How does a binder grip a surface with so little to hold? This site, made of strands and loops, is rich in glycine, alanine, serine and threonine, with a scattering of larger side chains such as tyrosine and methionine. A binder must bury enough of it to pay for displacing water while still satisfying the polar groups it covers.

The target is a bacterial repeat domain-containing protein from a Verrucomicrobiota bacterium, possibly just one domain of it, and the binder is a nanobody. All structures and binding effects described here come from computer modelling, and none is measured.

Target sequence: MSHGTGGTVTPASGWKNSGTAVSISATPTSNTSVSYSFSGWAGTGTGSYSGTNNPASVTMNGPISENAAFTQSPVQVTVQTNPANRSFTVDGTSYTATQTFSWQPGSSHTIATTSPQSGDTGVRYVWSNWSGGGAISHTVAPTTNKTYTANFTTQYYLTMSAGTGGKVTPSSGWKSSGAAVSISATPAIGYTFTGWTGSGTASYTGSTNPISIMMGGPITETAAFTH

Starting nanobody: QVQLVETGGGSVQAGDSLTLSCAASERIFSNYFLGWYRQVPGKEREPVAALVSSDGTANYADSVEGRFTISRDNAKNTMYLRMSSLKPEDTAVYYCAAFRLDSSESNNGYWGQGTQVTVSS

Co-folded model of the target and the binder:
Amino acid sequence: MSHGTGGTVTPASGWKNSGTAVSISATPTSNTSVSYSFSGWAGTGTGSYSGTNNPASVTMNGPISENAAFTQSPVQVTVQTNPANRSFTVDGTSYTATQTFSWQPGSSHTIATTSPQSGDTGVRYVWSNWSGGGAISHTVAPTTNKTYTANFTTQYYLTMSAGTGGKVTPSSGWKSSGAAVSISATPAIGYTFTGWTGSGTASYTGSTNPISIMMGGPITETAAFTH
Amino acid sequence: QVQLVETGGGSVQAGDSLTLSCAASERIFSNYFLGWYRQVPGKEREPVAALVSSDGTANYADSVEGRFTISRDNAKNTMYLRMSSLKPEDTAVYYCAAFRLDSSESNNGYWGQGTQVTVSS
Repeated sequence: MSHGTGGTVTPASGWKNSGTAVSISATPTSNTSVSYSFSGWAGTGTGSYSGTNNPASVTMNGPISENAAFTQSPVQVTVQTNPANRSFTVDGTSYTATQTFSWQPGSSHTIATTSPQSGDTGVRYVWSNWSGGGAISHTVAPTTNKTYTANFTTQYYLTMSAGTGGKVTPSSGWKSSGAAVSISATPAIGYTFTGWTGSGTASYTGSTNPISIMMGGPITETAAFTH
Repeated sequence: QVQLVETGGGSVQAGDSLTLSCAASERIFSNYFLGWYRQVPGKEREPVAALVSSDGTANYADSVEGRFTISRDNAKNTMYLRMSSLKPEDTAVYYCAAFRLDSSESNNGYWGQGTQVTVSS
């Protein structure tokens, strides 16, 4: 008794009494990763069986060899983003919502996304990786059920402004969500720093200089000076 | 109206670990940006770690990255800071803070009263 990929057979190989009818059966593999169906028996020897009965009967009138064949069902493939609702393509077709596909096992498909992707004002998403590896655009050929997730880092824009009489650091720019940023105001000669005015989540308004802020969203910070 | 209470501070030796807890009086994880800050006397309060509520991403100040871990327990409405490989430089009063998402108001965050961490060499 033998079998192709995708299942098991009973009974195991062994000696049987001459003239005995032996029941042979094949059990396809079916689990969360793969699914197979029984395709048939290929038998040799007097009394063997070739066909699709399962179980089947063979009569032991000499040495018999039986092989069970199995066929793999289409794989179920999920493609998505994290955070959800970023844009991606599968085989050139654009999506934003999570997609589930039924593909022939081992077939080649292209998954891709773009970076950066804009969110609301002052928000953008920068591609970090695909969960299974690979470039931002690459082909996959799964032979088991798979999920491919495009992972993005969220960034927020920090707007830095100086009123008349000084400078600020850093310059305006994109910062990673939750990043700690030290902001500093430097008065010009003859001027005194008077305070920060901030807007946005976790922004700062007050007179401490320098001060560290965490990027909880898009932030504007303006330094004021007086002569 | 959010009340935040830090616990878990204390005195330890260099190389030890401590875990700080920040219990909130209201559900805070969906509507707030959350962080840990610390202050050494005579210096400005500095950010230590942040937890982005929308995706759970954690960010750390360079001085603590690799040693500290921020986390949360939604069922207990509690945020944590696990501090390992502590150094004398980590000695400070530690504060948790919560800021409303989508707020245009500055300094509209809620702060705990602080818990002292002291690390001896």

Residues are numbered sequentially along each chain, without an antibody numbering scheme. Each step mutates the reference, meaning the best design so far, and is compared with it. The first reference is the starting nanobody, which has no reliable modelled placement on the target.

Q: What happens when the binder's Phe99, in CDR3, is changed to Leu?

A: Predicted binding is improved. The nanobody now takes up a defined position, with Leu99 against the target's Ala202. A smaller, more flexible hydrophobic side chain may fit this loop more easily in the present setting, although there are no earlier contacts to compare. Leu99 enters the reference.

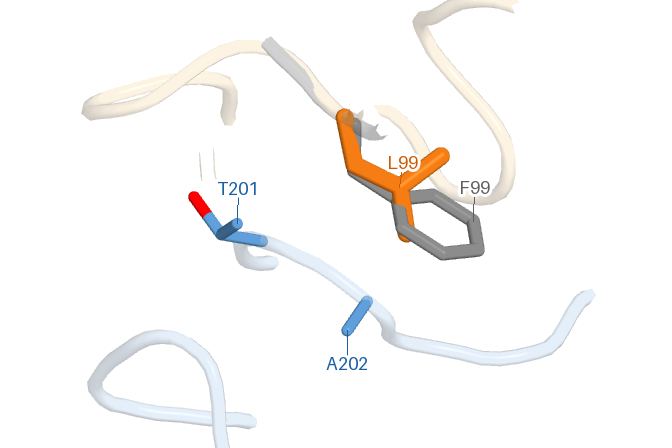
Phe99 to Leu beside Thr201 and Ala202, with the old side chain in gray, the new one in orange and target residues in blue. These views use one predicted model apiece and draw its polar contacts as dashes; the description keeps to bonds found in a majority of the models.

Q: What does Thr57 to Ile do in CDR2?

A: Predicted affinity is higher, and Ile57 is kept. Neither side chain makes a lasting contact with the target. Elsewhere, Leu99 gains packing against the target's Thr201, while hydrogen bonds from the binder's Asp102 backbone to Thr201 and from its Ser106 to the target's Ser203 disappear. These contacts do not clearly explain the gain.

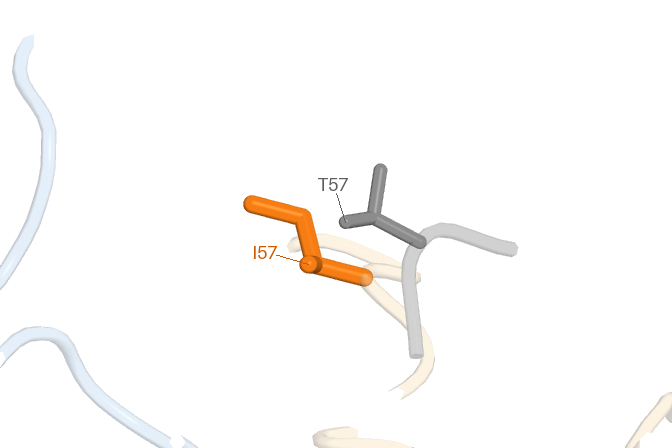
Thr57 to Ile, with the old binder overlaid on the new pose and no target residue near enough to draw.

Q: How does the complex respond to Leu101 to Glu, in CDR3?

A: Predicted binding is sharply reduced, so Leu101 stays. Leucine rests against the target's Gly216, whereas the glutamate variant cannot be placed reliably. The mutation removes a hydrophobic contact and puts a negative charge next to the binder's own Asp102, and either could be costly in this version of the loop.

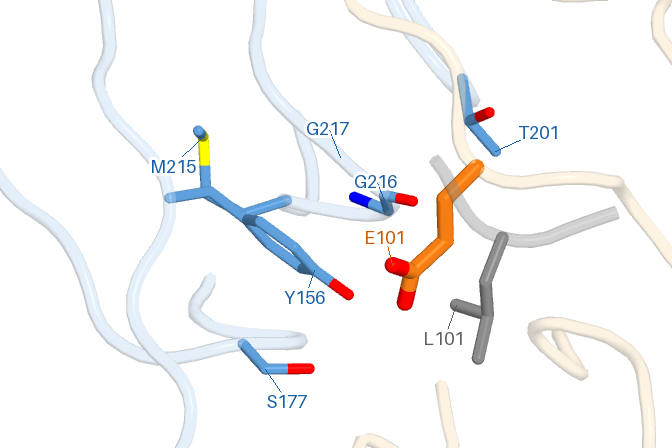
Leu101 to Glu overlaid on the earlier pose, near target residues including Tyr156, Ser177 and Gly216.

Q: And Leu101 to Val?

A: This mutation is expected to reduce affinity and is dropped. Valine only grazes the target's Tyr156, Thr201 and Gly216. It is hydrophobic like leucine, but probably too short to keep the packing on Gly216.

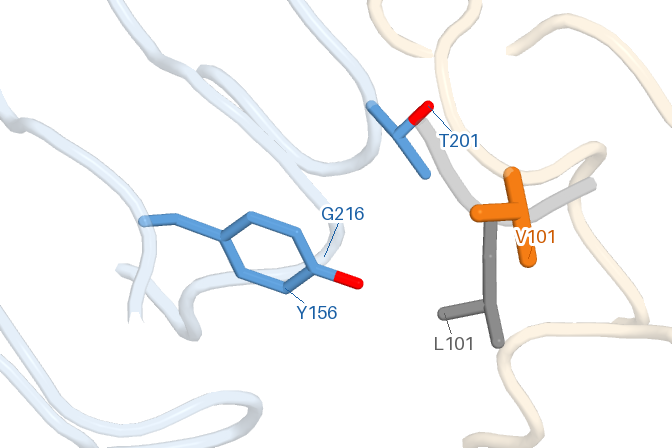
Leu101 to Val with the target's Tyr156, Thr201 and Gly216.

Q: What is the effect of Phe33 to Leu, in CDR1?

A: It is predicted to stabilize the complex, and Leu33 joins the reference. Phenylalanine lies against the target's Ala202, Met214, Met215 and Gly216. Leucine merely brushes Gly178, Ala202, Met214 and Gly216, and Leu99 loses its packing on Thr201. Lighter contact does not itself explain a gain, but less bulk may let the rest of the binder sit more comfortably.

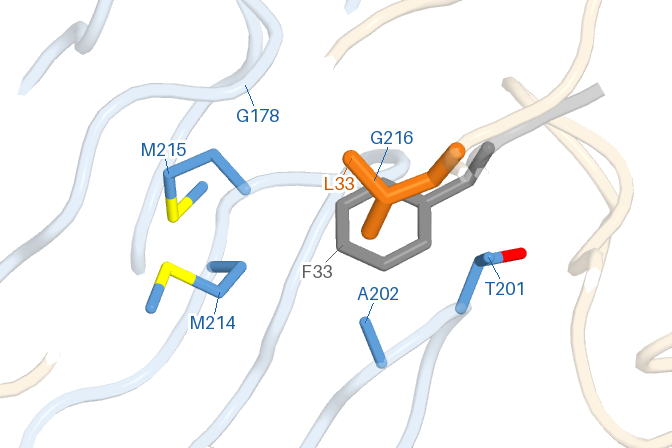
Phe33 to Leu among target residues including Gly178, Ala202, Met214 and Gly216.

Q: What follows from Leu99 to Ile?

A: Predicted affinity is much lower, and the reference keeps Leu99. Leucine's contact with the target's Ala202 gives way to a model with no dependable binding position. The two residues are isomers, which points to shape: isoleucine branches next to the backbone, where it may crowd its neighbours or restrict the loop.

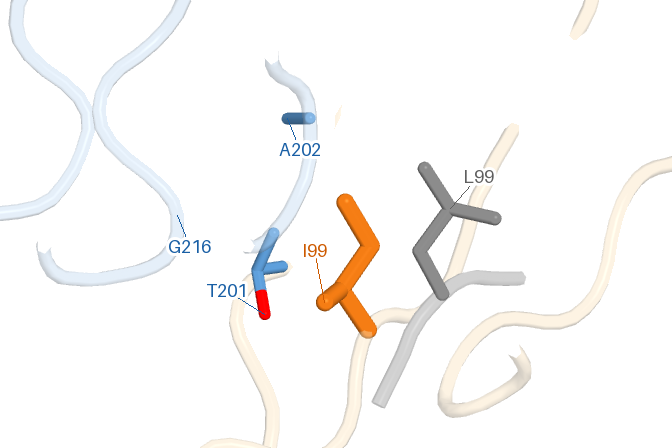
Leu99 to Ile near the target's Thr201, Ala202 and Gly216.

Q: What does Asp102 to Gly do in CDR3?

A: Predicted binding is essentially unchanged, so Asp102 remains. Aspartate packs against the target's Tyr156 but also sits near the like charge of its Asp120. Glycine gives up both, keeps the backbone-to-backbone hydrogen bond with Gly216, and adds one from its backbone to Thr201. The gains and losses may roughly cancel.

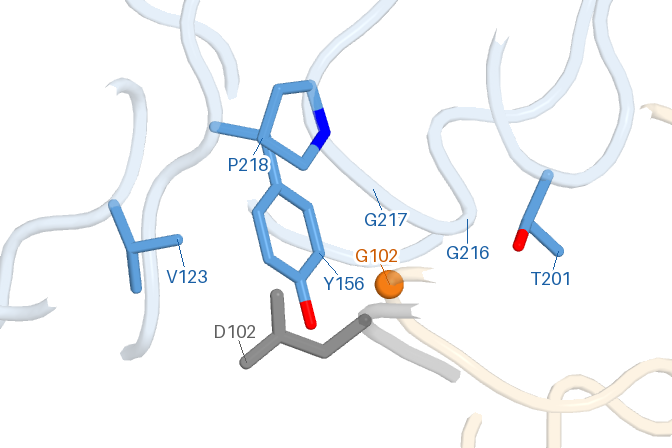
Asp102 to Gly with target residues including Tyr156, Thr201 and Gly216.

Q: With Leu33 and Ile57 in place, how does Leu99 to Phe fare?

A: It is predicted to destabilize the complex severely and is not kept. The leucine contact with the target's Ala202 is lost along with any well-defined pose. As in the starting nanobody, the ring seems hard to accommodate in a loop that carries Leu101 and Asp102.

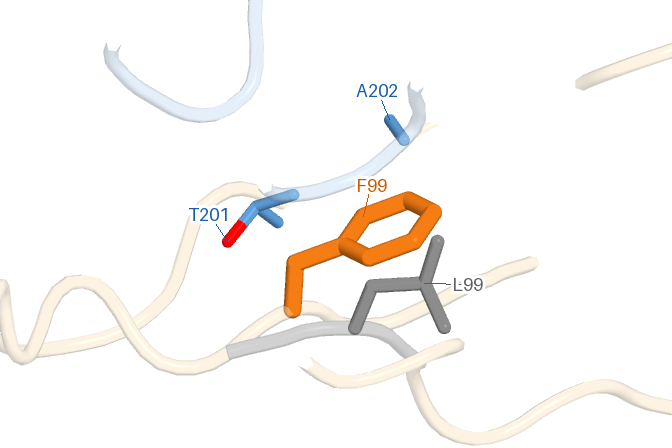
Leu99 to Phe beside the target's Thr201 and Ala202.

Q: What if Leu99 to Phe, Leu101 to Glu and Asp102 to Gly are made together?

A: Predicted binding is improved, and all three mutations enter the reference. The nanobody shifts on the target. Phe99 covers Thr201 as well as Ala202. Position 101 trades packing on Gly216 for packing on Tyr156 and hydrogen bonds to Tyr156 and Ser177. Gly102 retains the backbone bond to Gly216, shedding aspartate's contact with Tyr156 and its charge near Asp120.

The shift also brings the binder's Leu33 onto the target's Gly178 and its Tyr37 onto Met214. The binder's Glu44 moves from Gly206 to Thr208, and its Asn59 loses a hydrogen bond to the Gly178 backbone.

None of these mutations helped alone in the earlier steps, so the credit belongs to the combination. One plausible reading is that glycine removes a neighbouring charge and loosens the loop, letting Glu101 and Phe99 find their partners.

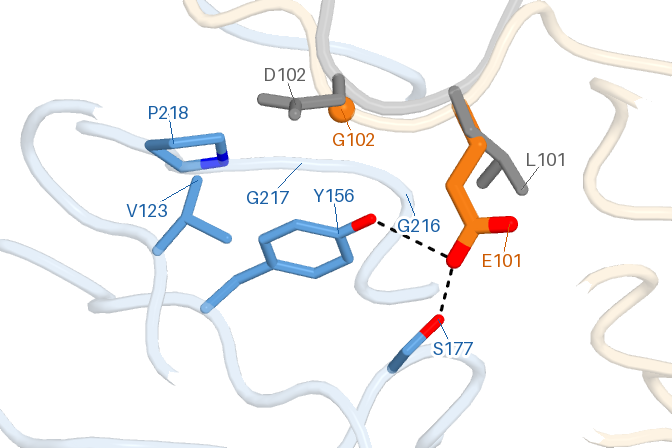
Asp102 to Gly and Leu101 to Glu, with target residues including Tyr156, Ser177 and Gly216.

Q: What comes of Gly102 to Tyr?

A: Predicted affinity is far lower, and Gly102 stays. Tyrosine packs against the target's Val123 and Tyr156, and its backbone hydrogen-bonds to Tyr156, but the bond to Gly216 is gone. The binder's Glu101 also loses its hydrogen bond and packing with Tyr156, and Glu44 leaves Thr208. The new ring appears to make its contacts at the expense of more useful ones.

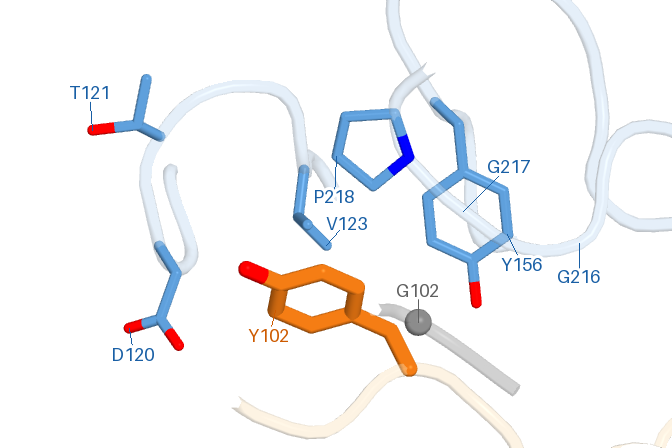
Gly102 to Tyr among target residues including Val123, Tyr156 and Gly216.

Q: How do Leu33 to Phe, Ile57 to Thr and Gly102 to Ala act in combination?

A: Together they are expected to reduce affinity greatly, and none is carried forward. Phe33 adds the target's Ala202, Met215 and Gly216 to leucine's contacts with Gly178 and Met214. Ile57 skims Thr153, whereas Thr57 skims Ser177. Ala102 keeps the Gly216 bond and adds packing on Tyr156.

The binder's Asn59 regains its bond to the Gly178 backbone, but its Tyr37, Glu44 and Ala50 lose their packing on Met214, Ile211 and Gly178, respectively. Added bulk may lift this face of the nanobody away, though no single mutation can be blamed.

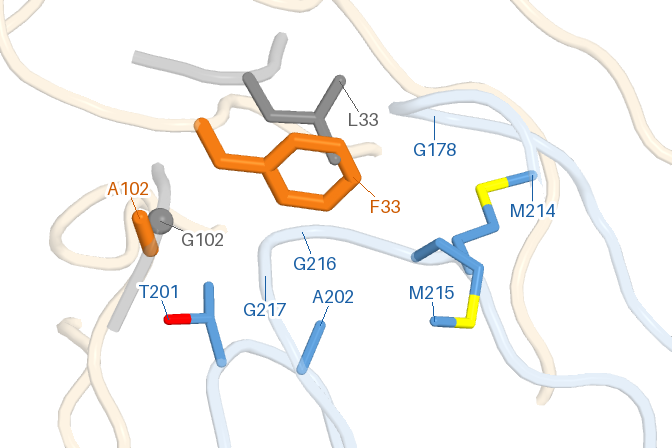
Leu33 to Phe and Gly102 to Ala, with target residues including Gly178, Ala202, Met214 and Gly216.

Q: What about Leu33 to Tyr by itself?

A: Predicted binding is strongly reduced, so Leu33 is retained. Leucine sits against the target's Gly178 and Met214, but with tyrosine the model finds no convincing placement. Together with the phenylalanine results, this suggests that the space suits a medium aliphatic side chain better than a ring.

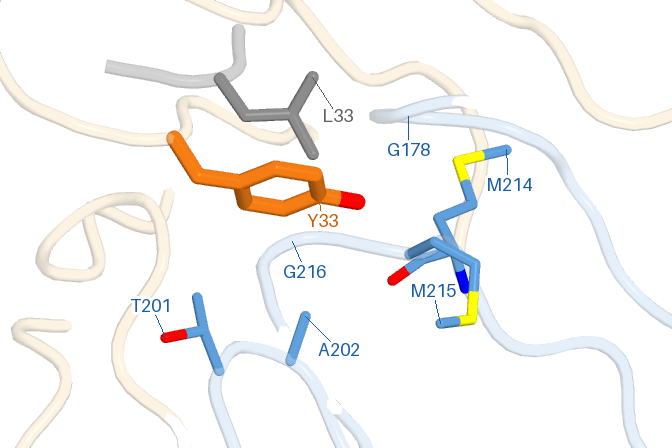
Leu33 to Tyr near target residues including Gly178, Met214 and Met215.

Q: What does Glu105 to Gly do in CDR3?

A: Predicted affinity stays about the same, and the reference keeps Glu105. Glutamate hardly reaches the target's Gly200 and Thr201, while glycine hydrogen-bonds to Thr201 through its backbone. The binder's Phe99 and Ser104 gain packing on Met214 and Asp120, respectively. However, its Glu44 loses Thr208 and Ile211, and its Asn59 loses a bond to the Ser177 backbone. The exchange seems to be even.

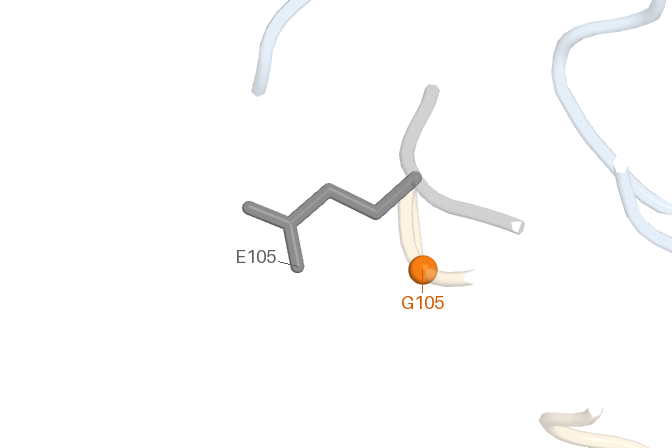
Glu105 to Gly, with the old binder overlaid on the new pose and no target residue within drawing range.

Q: How does the design respond to Phe99 to Val?

A: The mutation is predicted to destabilize the complex markedly and is discarded. Phenylalanine covers the target's Thr201 and Ala202, whereas valine makes only slight contact with Thr201. Further along CDR3, Ser104 loses its backbone bond with the target's Gly200 and its packing on Pro218, and Ser106 loses its bond to the Gly198 backbone. Like isoleucine, valine branches next to the backbone and may be unable to support this loop's shape.

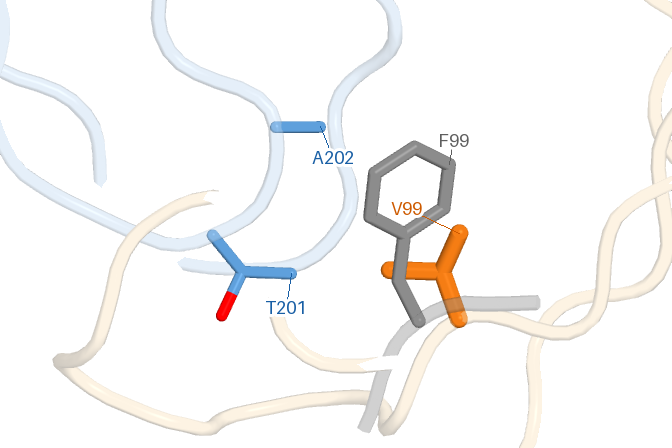
Phe99 to Val beside the target's Thr201 and Ala202.

Q: With Phe99 and Gly102 present, what is the effect of Glu101 to Leu?

A: Predicted affinity is lower, so Glu101 stays. Leucine cannot make glutamate's hydrogen bonds to the target's Tyr156 and Ser177, and only brushes those residues. The binder's Val52 and Asn59 also lose their contacts with Ser177, and Gly102 loses its bond to Gly216, although the Glu105 backbone gains one to Thr201. This step isolates glutamate's value in the present loop, where it probably anchors the binder between two hydroxyl-bearing residues.

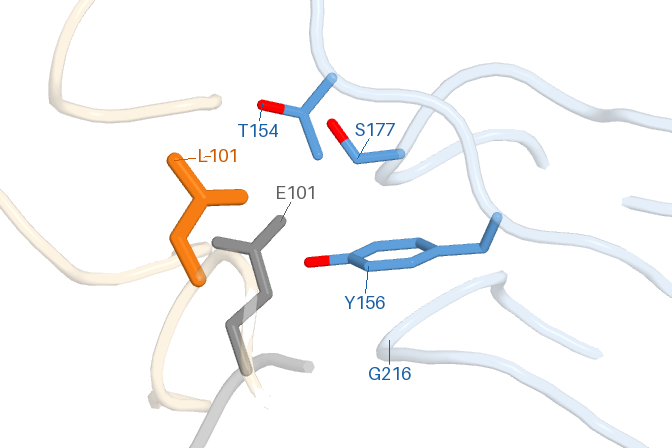
Glu101 to Leu with the target's Thr154, Tyr156, Ser177 and Gly216.

Q: What happens with Val52 to Ser, in CDR2?

A: It is expected to enhance affinity, and Ser52 enters the reference. Valine packs against the target's Ser177, whereas serine hydrogen-bonds to it. Nearby, the binder's Ser54 gains a hydrogen bond and packing with the target's Thr154, and its Asp55 settles against Pro83. A small polar side chain likely matches Ser177 better and lets CDR2 approach more closely.

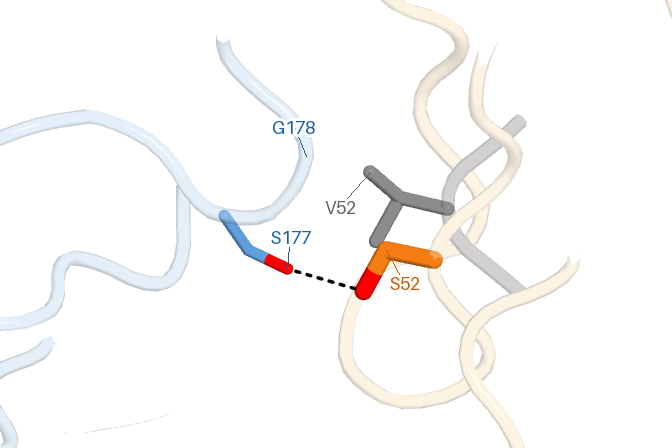
Val52 to Ser beside the target's Ser177 and Gly178.

This last reference is the best design overall, with a confidently modelled interface and far better predicted binding than the start. It carries Phe33 to Leu, Val52 to Ser, Thr57 to Ile, Leu101 to Glu and Asp102 to Gly, while position 99 has returned to Phe.

Final nanobody: QVQLVETGGGSVQAGDSLTLSCAASERIFSNYLLGWYRQVPGKEREPVAALSSSDGIANYADSVEGRFTISRDNAKNTMYLRMSSLKPEDTAVYYCAAFREGSSESNNGYWGQGTQVTVSS

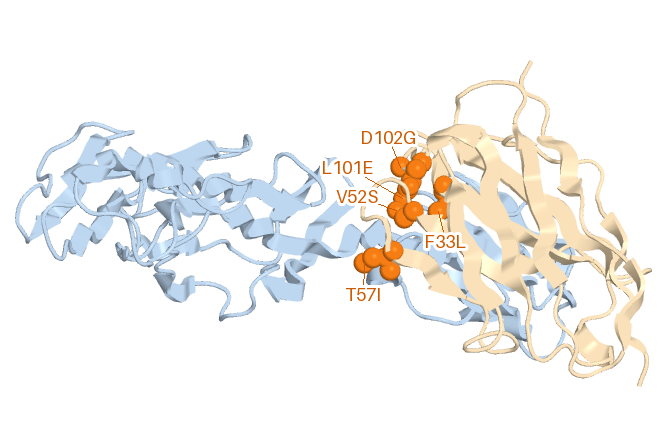
The whole final complex, with the target in pale blue, the binder in pale orange and side chains that differ from the start as orange spheres.

For this target, the predictions favor modest hydrophobic packing surrounded by well-placed hydrogen bonds. The target's Gly178 and Met214 take leucine at binder position 33, supported by Ala50 and, on Met214, the framework residues Tyr37 and Pro47. The framework's Glu44 adds hydrogen bonds to the target's Tyr204 and Thr208. Around the target's Ser177, Thr154 and Tyr156, the preferred partners are polar: Ser52, Ser54, Asp55, Asn59 and Glu101. Isoleucine is favored at 57 and ends up against the target's Thr153, though the reason for its original benefit is unclear.

In CDR3, the predictions favor Phe99, Glu101 and Gly102 as a set. The ring covers the target's Thr201 and Ala202, glutamate bonds to Tyr156 and Ser177, and glycine pairs with the Gly216 backbone. The binder's Ser103, Ser104, Ser106 and Asn107 then hydrogen-bond along the target's Gly198 to Thr201 stretch, while the side chain at 105 seems to matter little. The models argue against aromatic rings at 33, isoleucine or valine at 99, valine at 101 and a bulky tyrosine at 102, and against introducing Phe99 or Glu101 alone into a loop that still carries Asp102.